# Antibody variants against a SUI1 domain-containing protein

The target was a SUI1 domain-containing protein from an unclassified Elusimicrobiota bacterium, possibly a single domain of the full protein. Its site combined a helical surface with neighboring loops, including a stretch near the N-terminus.

Target sequence: MVDTKDPDGGTHGTPRQPQPVRLAFQRGARGSGVTRLEGLVMHPTHKDLMLGKLKKQLGCGGALKNGTFEFQGDHRDKLGQIMHADGYRVKRIGG

Starting antibody Fv: VH: EVQLVESGGGLVQPGGSLRLSCAASGYIYRFQPMHWVRQAPGKGLEWVGYNIEGLGVTNYNEKFKGRFTISSDKSKNTAYLQMNSLRAEDTAVYYCSRELGMYGLEYWGQGTLVTVSS VL: DIQMTQSPSSLSASVGDRVTITCRASQAIGSYLAWYQQKPGKAPKLLIYSASSLETGVPSRFSGSGSGTDFTLTISSLQPEDFATYYCQEYFGLPYTFGQGTKVEIK

Predicted starting complex, target first:
């Protein structure tokens, strides 16, 4: 696969992931909110490990809900970069 | 195209050591595990363990813990299996294999033969 | 640890036969079950994942069924290239474990 800068496309070979992972931000009070990473195809045990790693990298609280990652604050840019660097296609969805 | 190539197999004396390599190409997939699986001649498949390089996680079949060490080198896109205190029963073809989420072990190398014999 | 028991250990069959291989887990594993085909001197090849999903490029004569503890691989009409050893494997929990294998031979 050709390396691209499209946020919805991967930079390397496409992982076995039929749809892009999706990034959303749900705005909250006083400029707060929650970043969601949705649609990642990954074994639940490995998602738990990934949650721990990403909370540390982003410096924030987070949780897994029904296979979707949630992170406190707006981390769409950095989380998008992290996922894209690992070859995942990433799609931002409106708010 | 995803490719996995094992190397480093050969003949070694009991009590000896050997390091196997698994060179990966075709993409970077650091948040998914790279597994080691072995197969003794004429026998079935046996899971050795895995490393998830992007998460800094390694898990072993307890049978091998303390003798085998799984690691990786990001700069070379390569996984390693360090085998110490080798015994005759460690004689096997060793495969590296990649797990893609909920798809099982989808990609396999061709394997490398380790023979532990006097 | 989860134990995976395959049945039978071997079988003889003719081209065109319907072949059924079973795999039993010692505890419930949901649908975290894969089937592999292996020919002599070659690496295993993934056939079925998630108990019943056919891997890309695998002929439709292969099918998988089951959930929980009891699983089946079926080859609806055996072809010459299907003579091989077949393994089930759970990936529900660590350590991942394989069945002992089922050798499918020419009758």
């Amino acid at each position: 696969m050709v390396d691209t800068k499209d946020p919805d496309g991967g930079t390397h070979g496409t992982p076995r992931q039929p749809q892009p992972v999706r990034l959303a931000f749900q705005r909250g009070a006083r400029g707060s909110g929650v970043t969601r990473l949705e649609g990642l195809v990954m074994h639940p045990t490995h998602k738990d490990l990934m949650l721990g790693k990403l909370k540390k990298q982003l410096g924030c609280g987070g949780a897994l809900k029904n296979g979707t990652f949630e992170f406190q604050g707006d981390h769409r840019d950095k989380l998008g970069q992290i996922m894209h660097a690992d070859g995942y296609r990433v799609k931002r969805i409106g708010g | 195209e995803v490719q996995l190539v094992e190397s480093g197999g050969g003949l070694v004396q009991p009590g000896g050591s050997l390091r196997l390599s698994c060179a990966a190409s075709g993409y970077i997939y650091r948040f998914q595990p790279m597994h080691w699986v072995r197969q003794a001649p004429g026998k079935g498949l046996e899971w050795v363990g895995y490393n998830i390089e992007g998460l800094g996680v390694t898990n072993y079949n307890e049978k091998f813990k303390g003798r085998f060490t799984i690691s990786s080198d990001k700069s070379k896109n390569t996984a390693y299996l360090q085998m110490n205190s080798l015994r005759a029963e460690d004689t096997a073809v060793y495969y590296c294999s990649r797990e893609l989420g909920m798809y099982g072990l989808e990609y396999w190398g061709q394997g490398t033969l380790v023979t532990v014999s006097s | 640890d989860i134990q995976m028991t395959q049945s039978p250990s071997s079988l003889s069959a003719s081209v065109g036969d319907r072949v059924t291989i079973t795999c039993r887990a010692s505890q419930a594993i949901g649908s975290y079950l894969a089937w592999y085909q292996q020919k002599p001197g070659k690496a295993p090849k993934l056939l079925i994942y998630s108990a019943s999903s056919l891997e890309t490029g695998v002929p439709s004569r292969f099918s998988g069924s089951g959930s929980g503890t009891d699983f089946t691989l079926t080859i609806s009409s055996l072809q010459p290239e299907d003579f091989a050893t077949y393994y089930c494997q759970e990936y529900f929990g660590l350590p991942y474990t394989f069945g002992q294998g089922t050798k499918v031979e020419i009758k």

All structures and binding outcomes here came from computation, not measurement. Antibody residues carry H: (heavy) or L: (light) and are numbered sequentially along each chain; unprefixed residues belong to the target. Each variant was built on, and compared with, the best design so far, called the parent.

## 1. L:Tyr96Gln

L:Tyr96, in CDR-L3, only grazed His43 and His46. The variant was predicted to bind on par with the parent, which was retained. Glutamine made no lasting target contact, suggesting that the ring had contributed little directly.

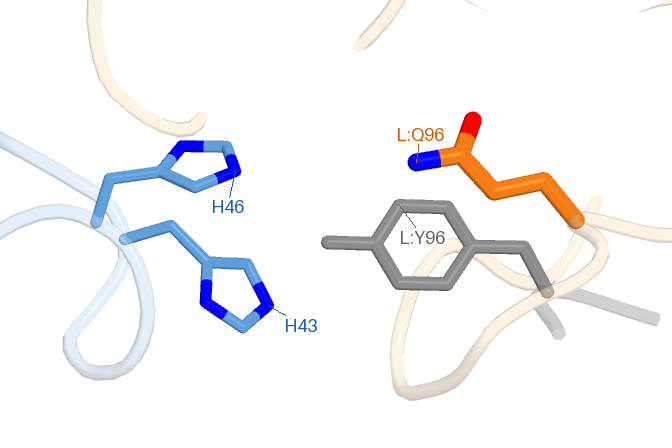
L:Tyr96Gln near His43 and His46, with the old side chain gray, the new one orange and target residues blue. Here and below, any dashes link polar atoms that lie close in one sampled model; a bond that most other predictions lack is treated as absent in the text.

## 2. H:Pro33Phe and L:Tyr96Ile

H:Pro33, in CDR-H1, rested against His46, while L:Tyr96 lay at the fringe of His43 and His46. The computed binding outlook was strongly negative, and the pair was dropped. No reliable bound arrangement emerged. Phenylalanine may have crowded His46 where compact proline fitted, though neither change was tested alone.

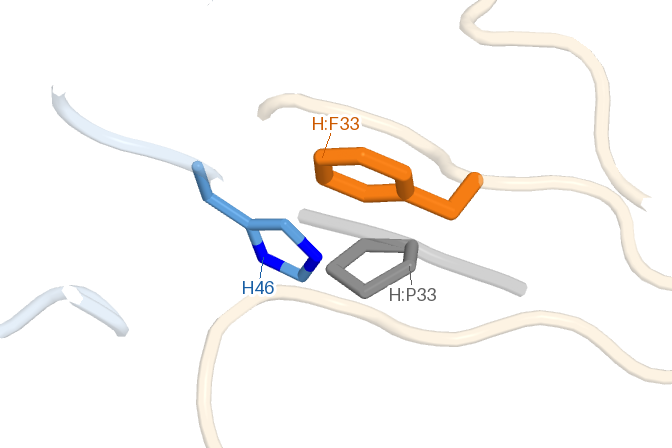
H:Pro33Phe beside His46.

## 3. H:Gly54Glu and H:Gly101Phe

H:Gly54, in CDR-H2, brushed Lys53, and H:Gly101, in CDR-H3, lay loosely along Val41, Met42 and His43. Predicted recognition of the target was far poorer than in the parent. H:Glu54 made a backbone hydrogen bond to Lys53, and H:Phe101 packed against Arg16, Gln17, Val41 and Tyr88. These contacts did not explain the loss; either loop may have needed glycine's flexibility.

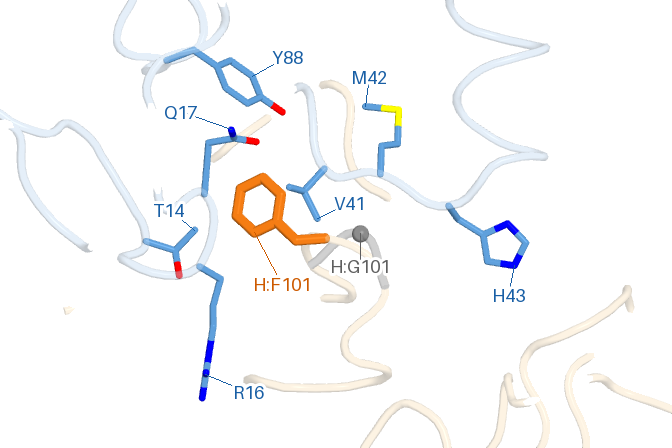
H:Gly101Phe among Arg16, Gln17, Val41 and Tyr88.

## 4. H:Tyr27His and H:Met102Glu

H:Tyr27, in CDR-H1, scarcely reached His12, and H:Met102, in CDR-H3, skimmed Val41, Met42 and His43. Together the changes were predicted to favor complex formation, and this variant became the parent.

H:His27 packed against Gly87 and hydrogen-bonded to its backbone, while H:Glu102 met Pro44. H:Tyr29 gained a hydrogen bond to Asp8 and contact with Gln17, although H:Arg30 and H:Phe31 lost backbone bonds to Asp86. Better anchoring on the target's loops may have outweighed those losses, but the credit could not be divided.

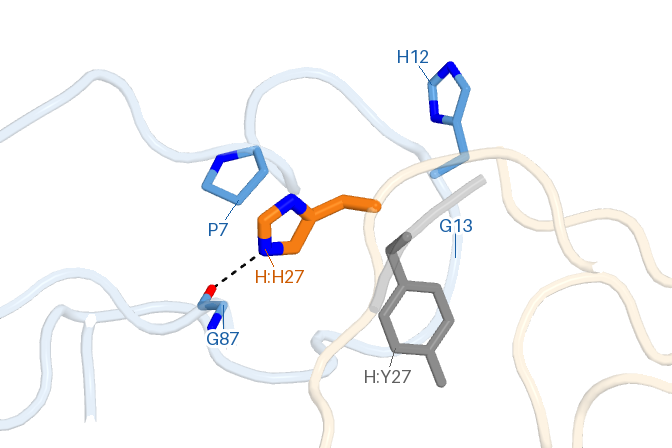
H:Tyr27His with His12 and Gly87.

## 5. H:Phe31Leu

H:Phe31, in CDR-H1, sat among Met42, Met50, Met83, Asp86 and Tyr88, with a backbone hydrogen bond to Tyr88. The variant was expected to bind more strongly than the parent and replaced it. Leucine gave up the hydrogen bond but kept the packing and also reached Leu40. Its branched side chain probably fitted this largely nonpolar pocket better in this background.

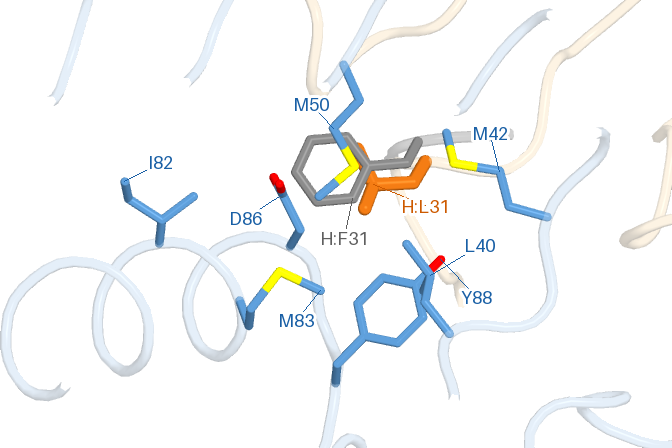
H:Phe31Leu among Leu40, Met42, Met50, Met83, Asp86 and Tyr88.

## 6. H:Leu31Tyr

H:Leu31 occupied the methionine-lined pocket as far as Leu40. The modelled binding outlook was negative, so leucine stayed. Tyrosine hydrogen-bonded to Asp86 but no longer touched Leu40. The bond may not have repaid the cost of fitting a longer, more polar side chain among the methionines.

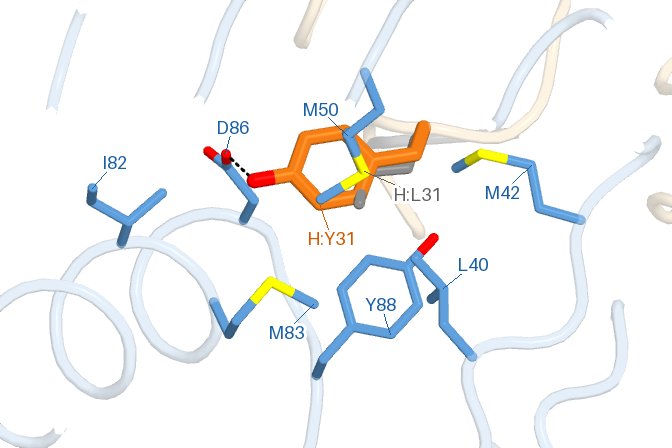
H:Leu31Tyr with Leu40, Met42, Met50, Met83 and Asp86.

## 7. L:Glu55Asp

L:Glu55, in CDR-L2, formed a salt bridge with Arg16. Predicted recognition was about equal to that of the parent, which remained in place. Aspartate preserved the bridge, presumably because the flexible arginine could accommodate a shorter acid.

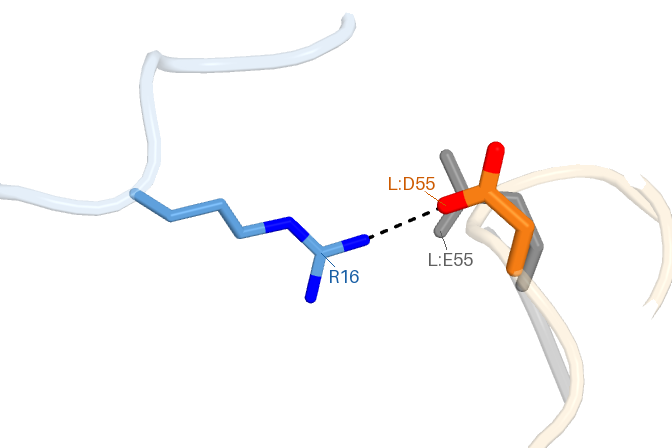
L:Glu55Asp beside Arg16.

## 8. H:His27Tyr, H:Leu31Tyr and H:Glu99Gln

H:His27 bonded to the Gly87 backbone, H:Leu31 filled the pocket, and H:Glu99, in CDR-H3, hydrogen-bonded to His46. The combination was computed to disfavor complex formation strongly and was discarded.

H:Tyr27 kept the Gly87 bond. H:Tyr31 bonded to Asp86 and touched Lys53 but lost Leu40 and Met83, and H:Gln99 had no stable target partner. H:Arg30 also lost a backbone bond it had been making with Asp86. The drop exceeded that for H:Leu31Tyr alone, so one or both of the other changes probably added to it.

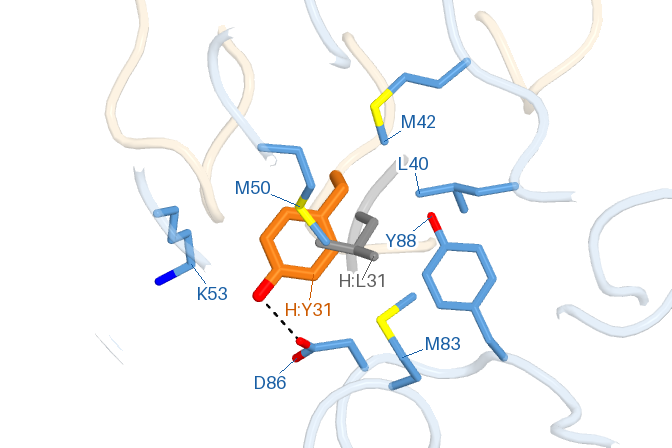
H:Leu31Tyr with Leu40, Met50, Lys53, Met83 and Asp86.

## 9. H:Gly54Phe, H:Tyr103Phe and L:Tyr32Leu

H:Gly54 lay just within reach of Asp86, H:Tyr103 in CDR-H3 leaned on Arg16, and L:Tyr32 in CDR-L1 covered His43 and Pro44. The variant was predicted to bind much more weakly than the parent.

H:Phe54 packed against Lys53, Leu54 and Ile82, and H:Phe103 stayed on Arg16. L:Leu32 kept only a faint contact with His43, and H:His27 lost its Gly87 bond. Uncovering His43 and Pro44 or replacing the glycine could each have been costly.

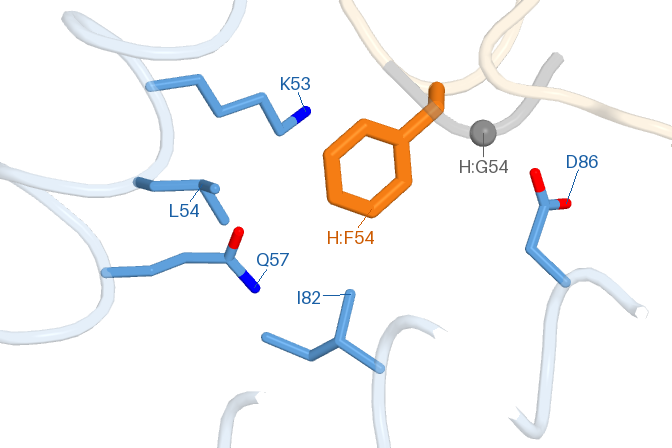
H:Gly54Phe near Lys53, Leu54, Ile82 and Asp86.

## 10. H:Arg30Thr, H:Leu31Phe and H:Leu100Glu

H:Arg30, in CDR-H1, lay against Asp86 with a backbone-to-backbone hydrogen bond. H:Leu31 sat in the pocket, and H:Leu100, in CDR-H3, packed against Arg16. The predicted binding outlook was positive, and all three changes were carried forward.

H:Thr30 bonded to Asp86 through both side chain and backbone. H:Phe31 packed against Met50, Ile82 and Met83 and made its own backbone bond to Asp86. H:Glu100 added a salt bridge to its packing on Arg16. H:His27 traded its Gly87 bond for bonds to Arg16 and the Asp86 backbone, H:Gln32 gained one to the Val41 backbone, and H:Glu99 released His46. Better polar pairing around Asp86 and Arg16 plausibly drove the gain, though no change was isolated here.

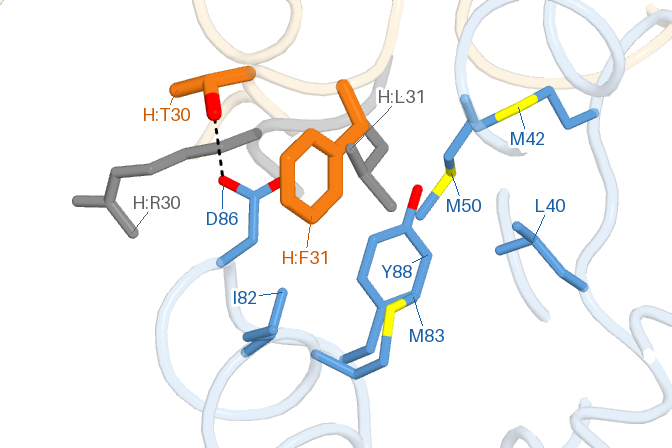
H:Leu31Phe and H:Arg30Thr with Met50, Ile82, Met83 and Asp86.

## 11. H:Phe31Leu

The restored H:Phe31 touched Met50, Ile82, Met83 and Asp86. With leucine, modelled recognition roughly matched the parent's, and phenylalanine was kept. Leucine held Met83 and the backbone bond to Asp86 but missed Met50 and Ile82. Unlike in variant 5, it did not reach Leu40, so its earlier advantage apparently depended on the surrounding residues.

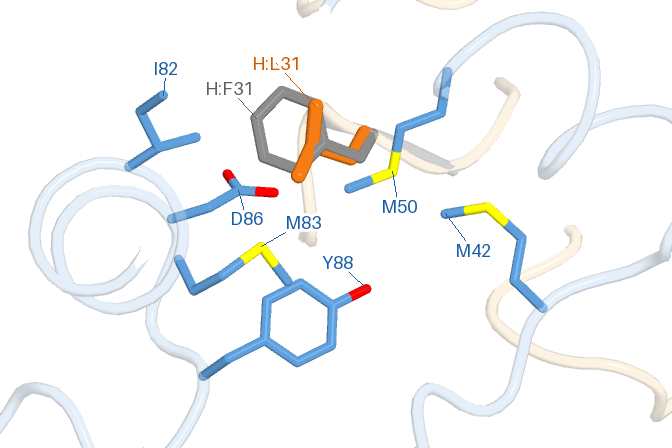
H:Phe31Leu with Met50, Ile82, Met83 and Asp86.

## 12. H:Phe31Tyr

H:Phe31 combined nonpolar packing with a backbone bond to Asp86. Adding a hydroxyl was predicted to disfavor complex formation, and the parent stood. Tyrosine bonded to Asp86 but lost Ile82 and Met83. H:Lys74 gained a salt bridge to Asp86, while H:Thr30 lost its backbone bond there and H:Gln32 its bond to Tyr88. As in variant 6, the hydroxyl seemed ill suited to the pocket.

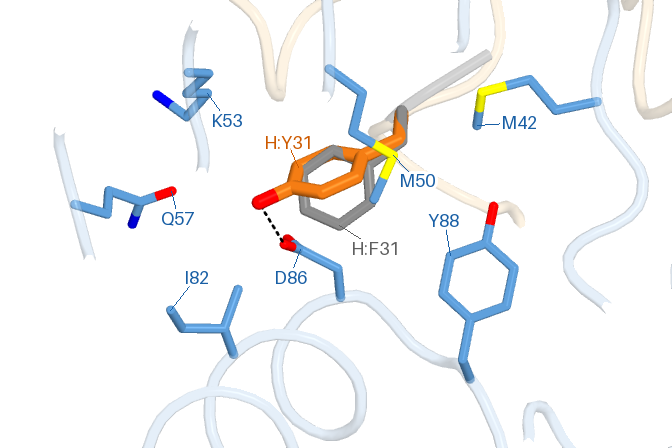
H:Phe31Tyr with Met50, Ile82, Asp86 and Tyr88.

## 13. H:Leu55Arg

H:Leu55, in CDR-H2, lay across Leu49, Met50 and Lys53 on a target helix. The variant was expected to bind far more weakly than the parent. No dependable complex was obtained, leaving the new contacts unknown. Arginine probably suited the hydrophobic patch poorly and brought a positive charge close to Lys53.

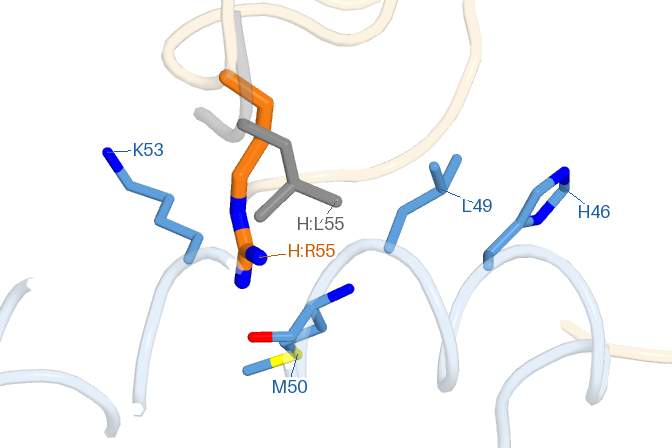
H:Leu55Arg, laid onto the parent's pose, with Leu49, Met50 and Lys53.

## 14. H:Tyr107Trp

H:Tyr107, at the end of CDR-H3, packed against Arg16. The computed binding outlook was neutral, and the change was not adopted. Tryptophan only brushed His12 and Arg16, and H:Tyr103 lost a bond to the Arg16 backbone. Those contacts may have been peripheral enough to spare.

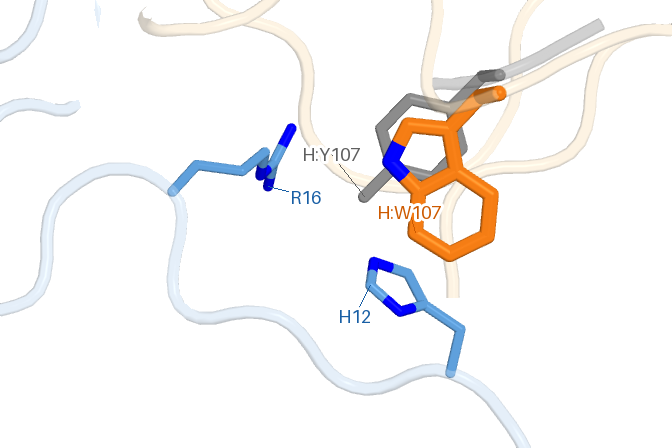
H:Tyr107Trp near His12 and Arg16.

## 15. H:His27Tyr and H:Glu106Leu

H:His27 bonded to Arg16 and the Asp86 backbone, and H:Glu106, in CDR-H3, to the Thr14 backbone. Predicted recognition was poorer than in the parent.

H:Tyr27 bonded to the backbones of Asp86 and Gly87, and H:Leu106 packed against Arg16. L:Glu55 regained its salt bridge to Arg16, but H:Glu100 lost its own, and H:Tyr29 lost both its Asp8 bond and its packing on Arg16. Either change could have unsettled the target's N-terminal loop.

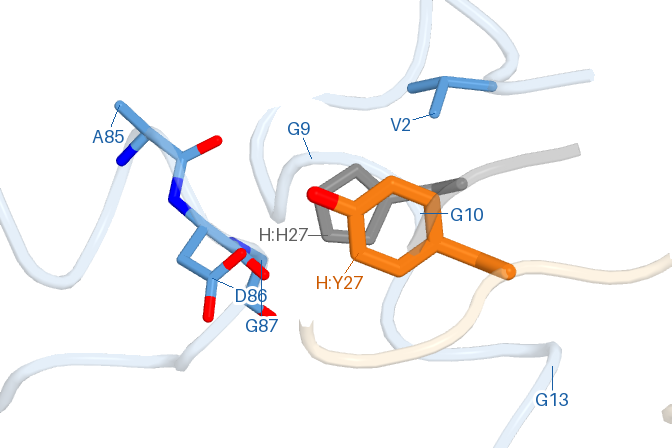
H:His27Tyr beside Asp86 and Gly87.

## 16. H:His27Tyr and H:Thr30Arg

H:His27 linked Arg16 with Asp86, and H:Thr30 hydrogen-bonded to Asp86. Reverting both was predicted to disfavor complex formation sharply, so neither reversion was kept. H:Tyr27 moved onto Thr14, and H:Arg30 merely rested against Asp86, forming no salt bridge. The H:Tyr29 bond to Asp8 and the H:Glu100 bridge to Arg16 disappeared again. Short polar side chains seemed to fit this hydrogen-bond network better.

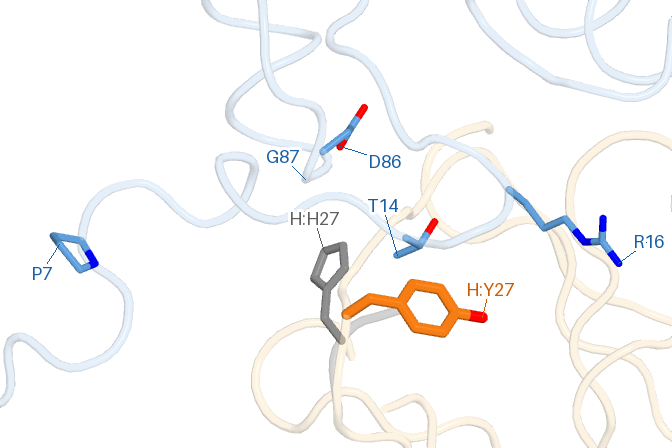
H:His27Tyr with Thr14, Arg16 and Asp86.

## 17. H:His27Tyr and H:Gln32Ile

H:His27 again started between Arg16 and Asp86. H:Gln32, in CDR-H1, packed against Met42 and bonded to Tyr88 and the Val41 backbone. The variant was computed to bind much more weakly than the parent.

The antibody shifted on the target, leaving H:Tyr27 on Thr14 and H:Ile32 hardly touching Tyr88. Isoleucine's side chain could not replace the amide's hydrogen bonds. H:Tyr29 and H:Glu100 suffered the same losses as in variants 15 and 16, which implicated the shared H:His27Tyr without isolating it.

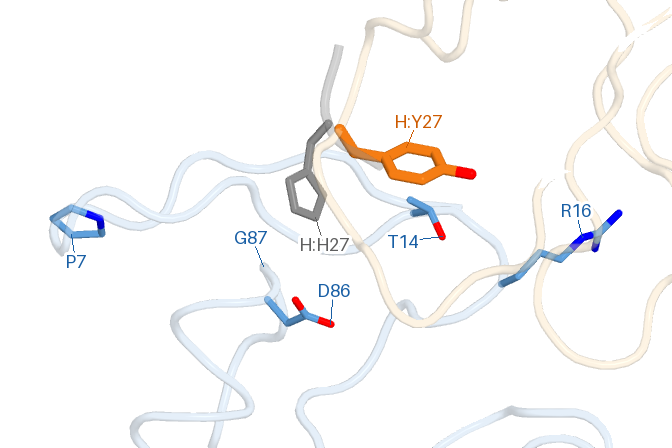
H:His27Tyr near Thr14, Arg16, Asp86 and Gly87.

## 18. L:Thr56Ser

L:Thr56, in CDR-L2, touched Gly13 and made a backbone hydrogen bond to Thr14. The predicted binding outlook was neutral, and the parent was retained. Serine kept the Gly13 contact without the hydrogen bond, suggesting that this edge interaction mattered little.

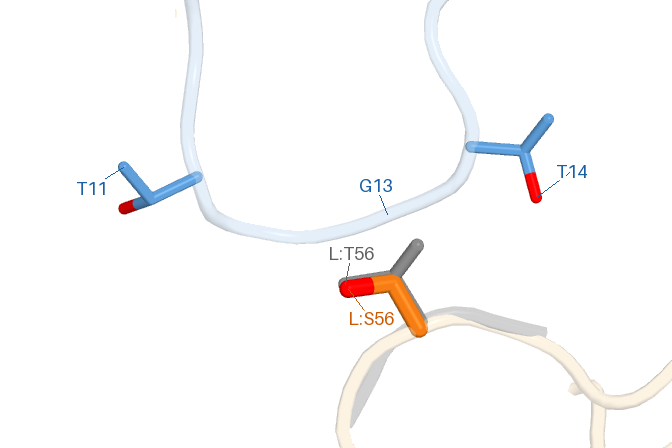
L:Thr56Ser beside Gly13 and Thr14.

## The best design

Variant 10 was best overall, with a confidently modelled interface and much stronger predicted binding than the start. It carried H:Tyr27His, H:Arg30Thr, H:Leu100Glu and H:Met102Glu; H:31 had returned to phenylalanine.

Final sequence: VH: EVQLVESGGGLVQPGGSLRLSCAASGHIYTFQPMHWVRQAPGKGLEWVGYNIEGLGVTNYNEKFKGRFTISSDKSKNTAYLQMNSLRAEDTAVYYCSREEGEYGLEYWGQGTLVTVSS VL: DIQMTQSPSSLSASVGDRVTITCRASQAIGSYLAWYQQKPGKAPKLLIYSASSLETGVPSRFSGSGSGTDFTLTISSLQPEDFATYYCQEYFGLPYTFGQGTKVEIK

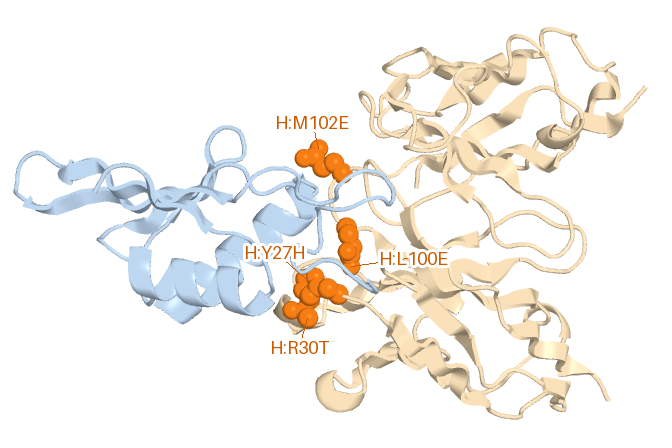
The final complex, with the target pale blue, the binder pale orange and side chains that differ from the start as orange spheres.

## What this target wants from a binder

The clearest preferences concerned the nonpolar helical surface. The predictions favored phenylalanine or leucine at H:31, against Met83 and its neighbors, and leucine at H:55, across Leu49, Met50 and Lys53. Tyrosine at H:31 and arginine at H:55 each lowered predicted binding on their own.

Around that surface, the predictions favored polar partners, although this evidence came from combined changes. H:His27 and H:Thr30 bonded to Asp86, H:Gln32 to Val41 and Tyr88, and H:Tyr29 to Asp8. Arg16 was met by acidic H:Glu100 and aromatic H:Tyr103. H:Glu102 lay against Met42 and His43, L:Tyr32 covered His43 and Pro44, and H:Pro33, H:Tyr50 and H:Ile52 surrounded His46.

The predictions went against combinations that enlarged H:Pro33, H:Gly54 or H:Gly101, or restored tyrosine at H:27, even where new contacts appeared. The single changes tried at L:55, L:56, L:96 and H:107 were tolerated but offered no predicted gain.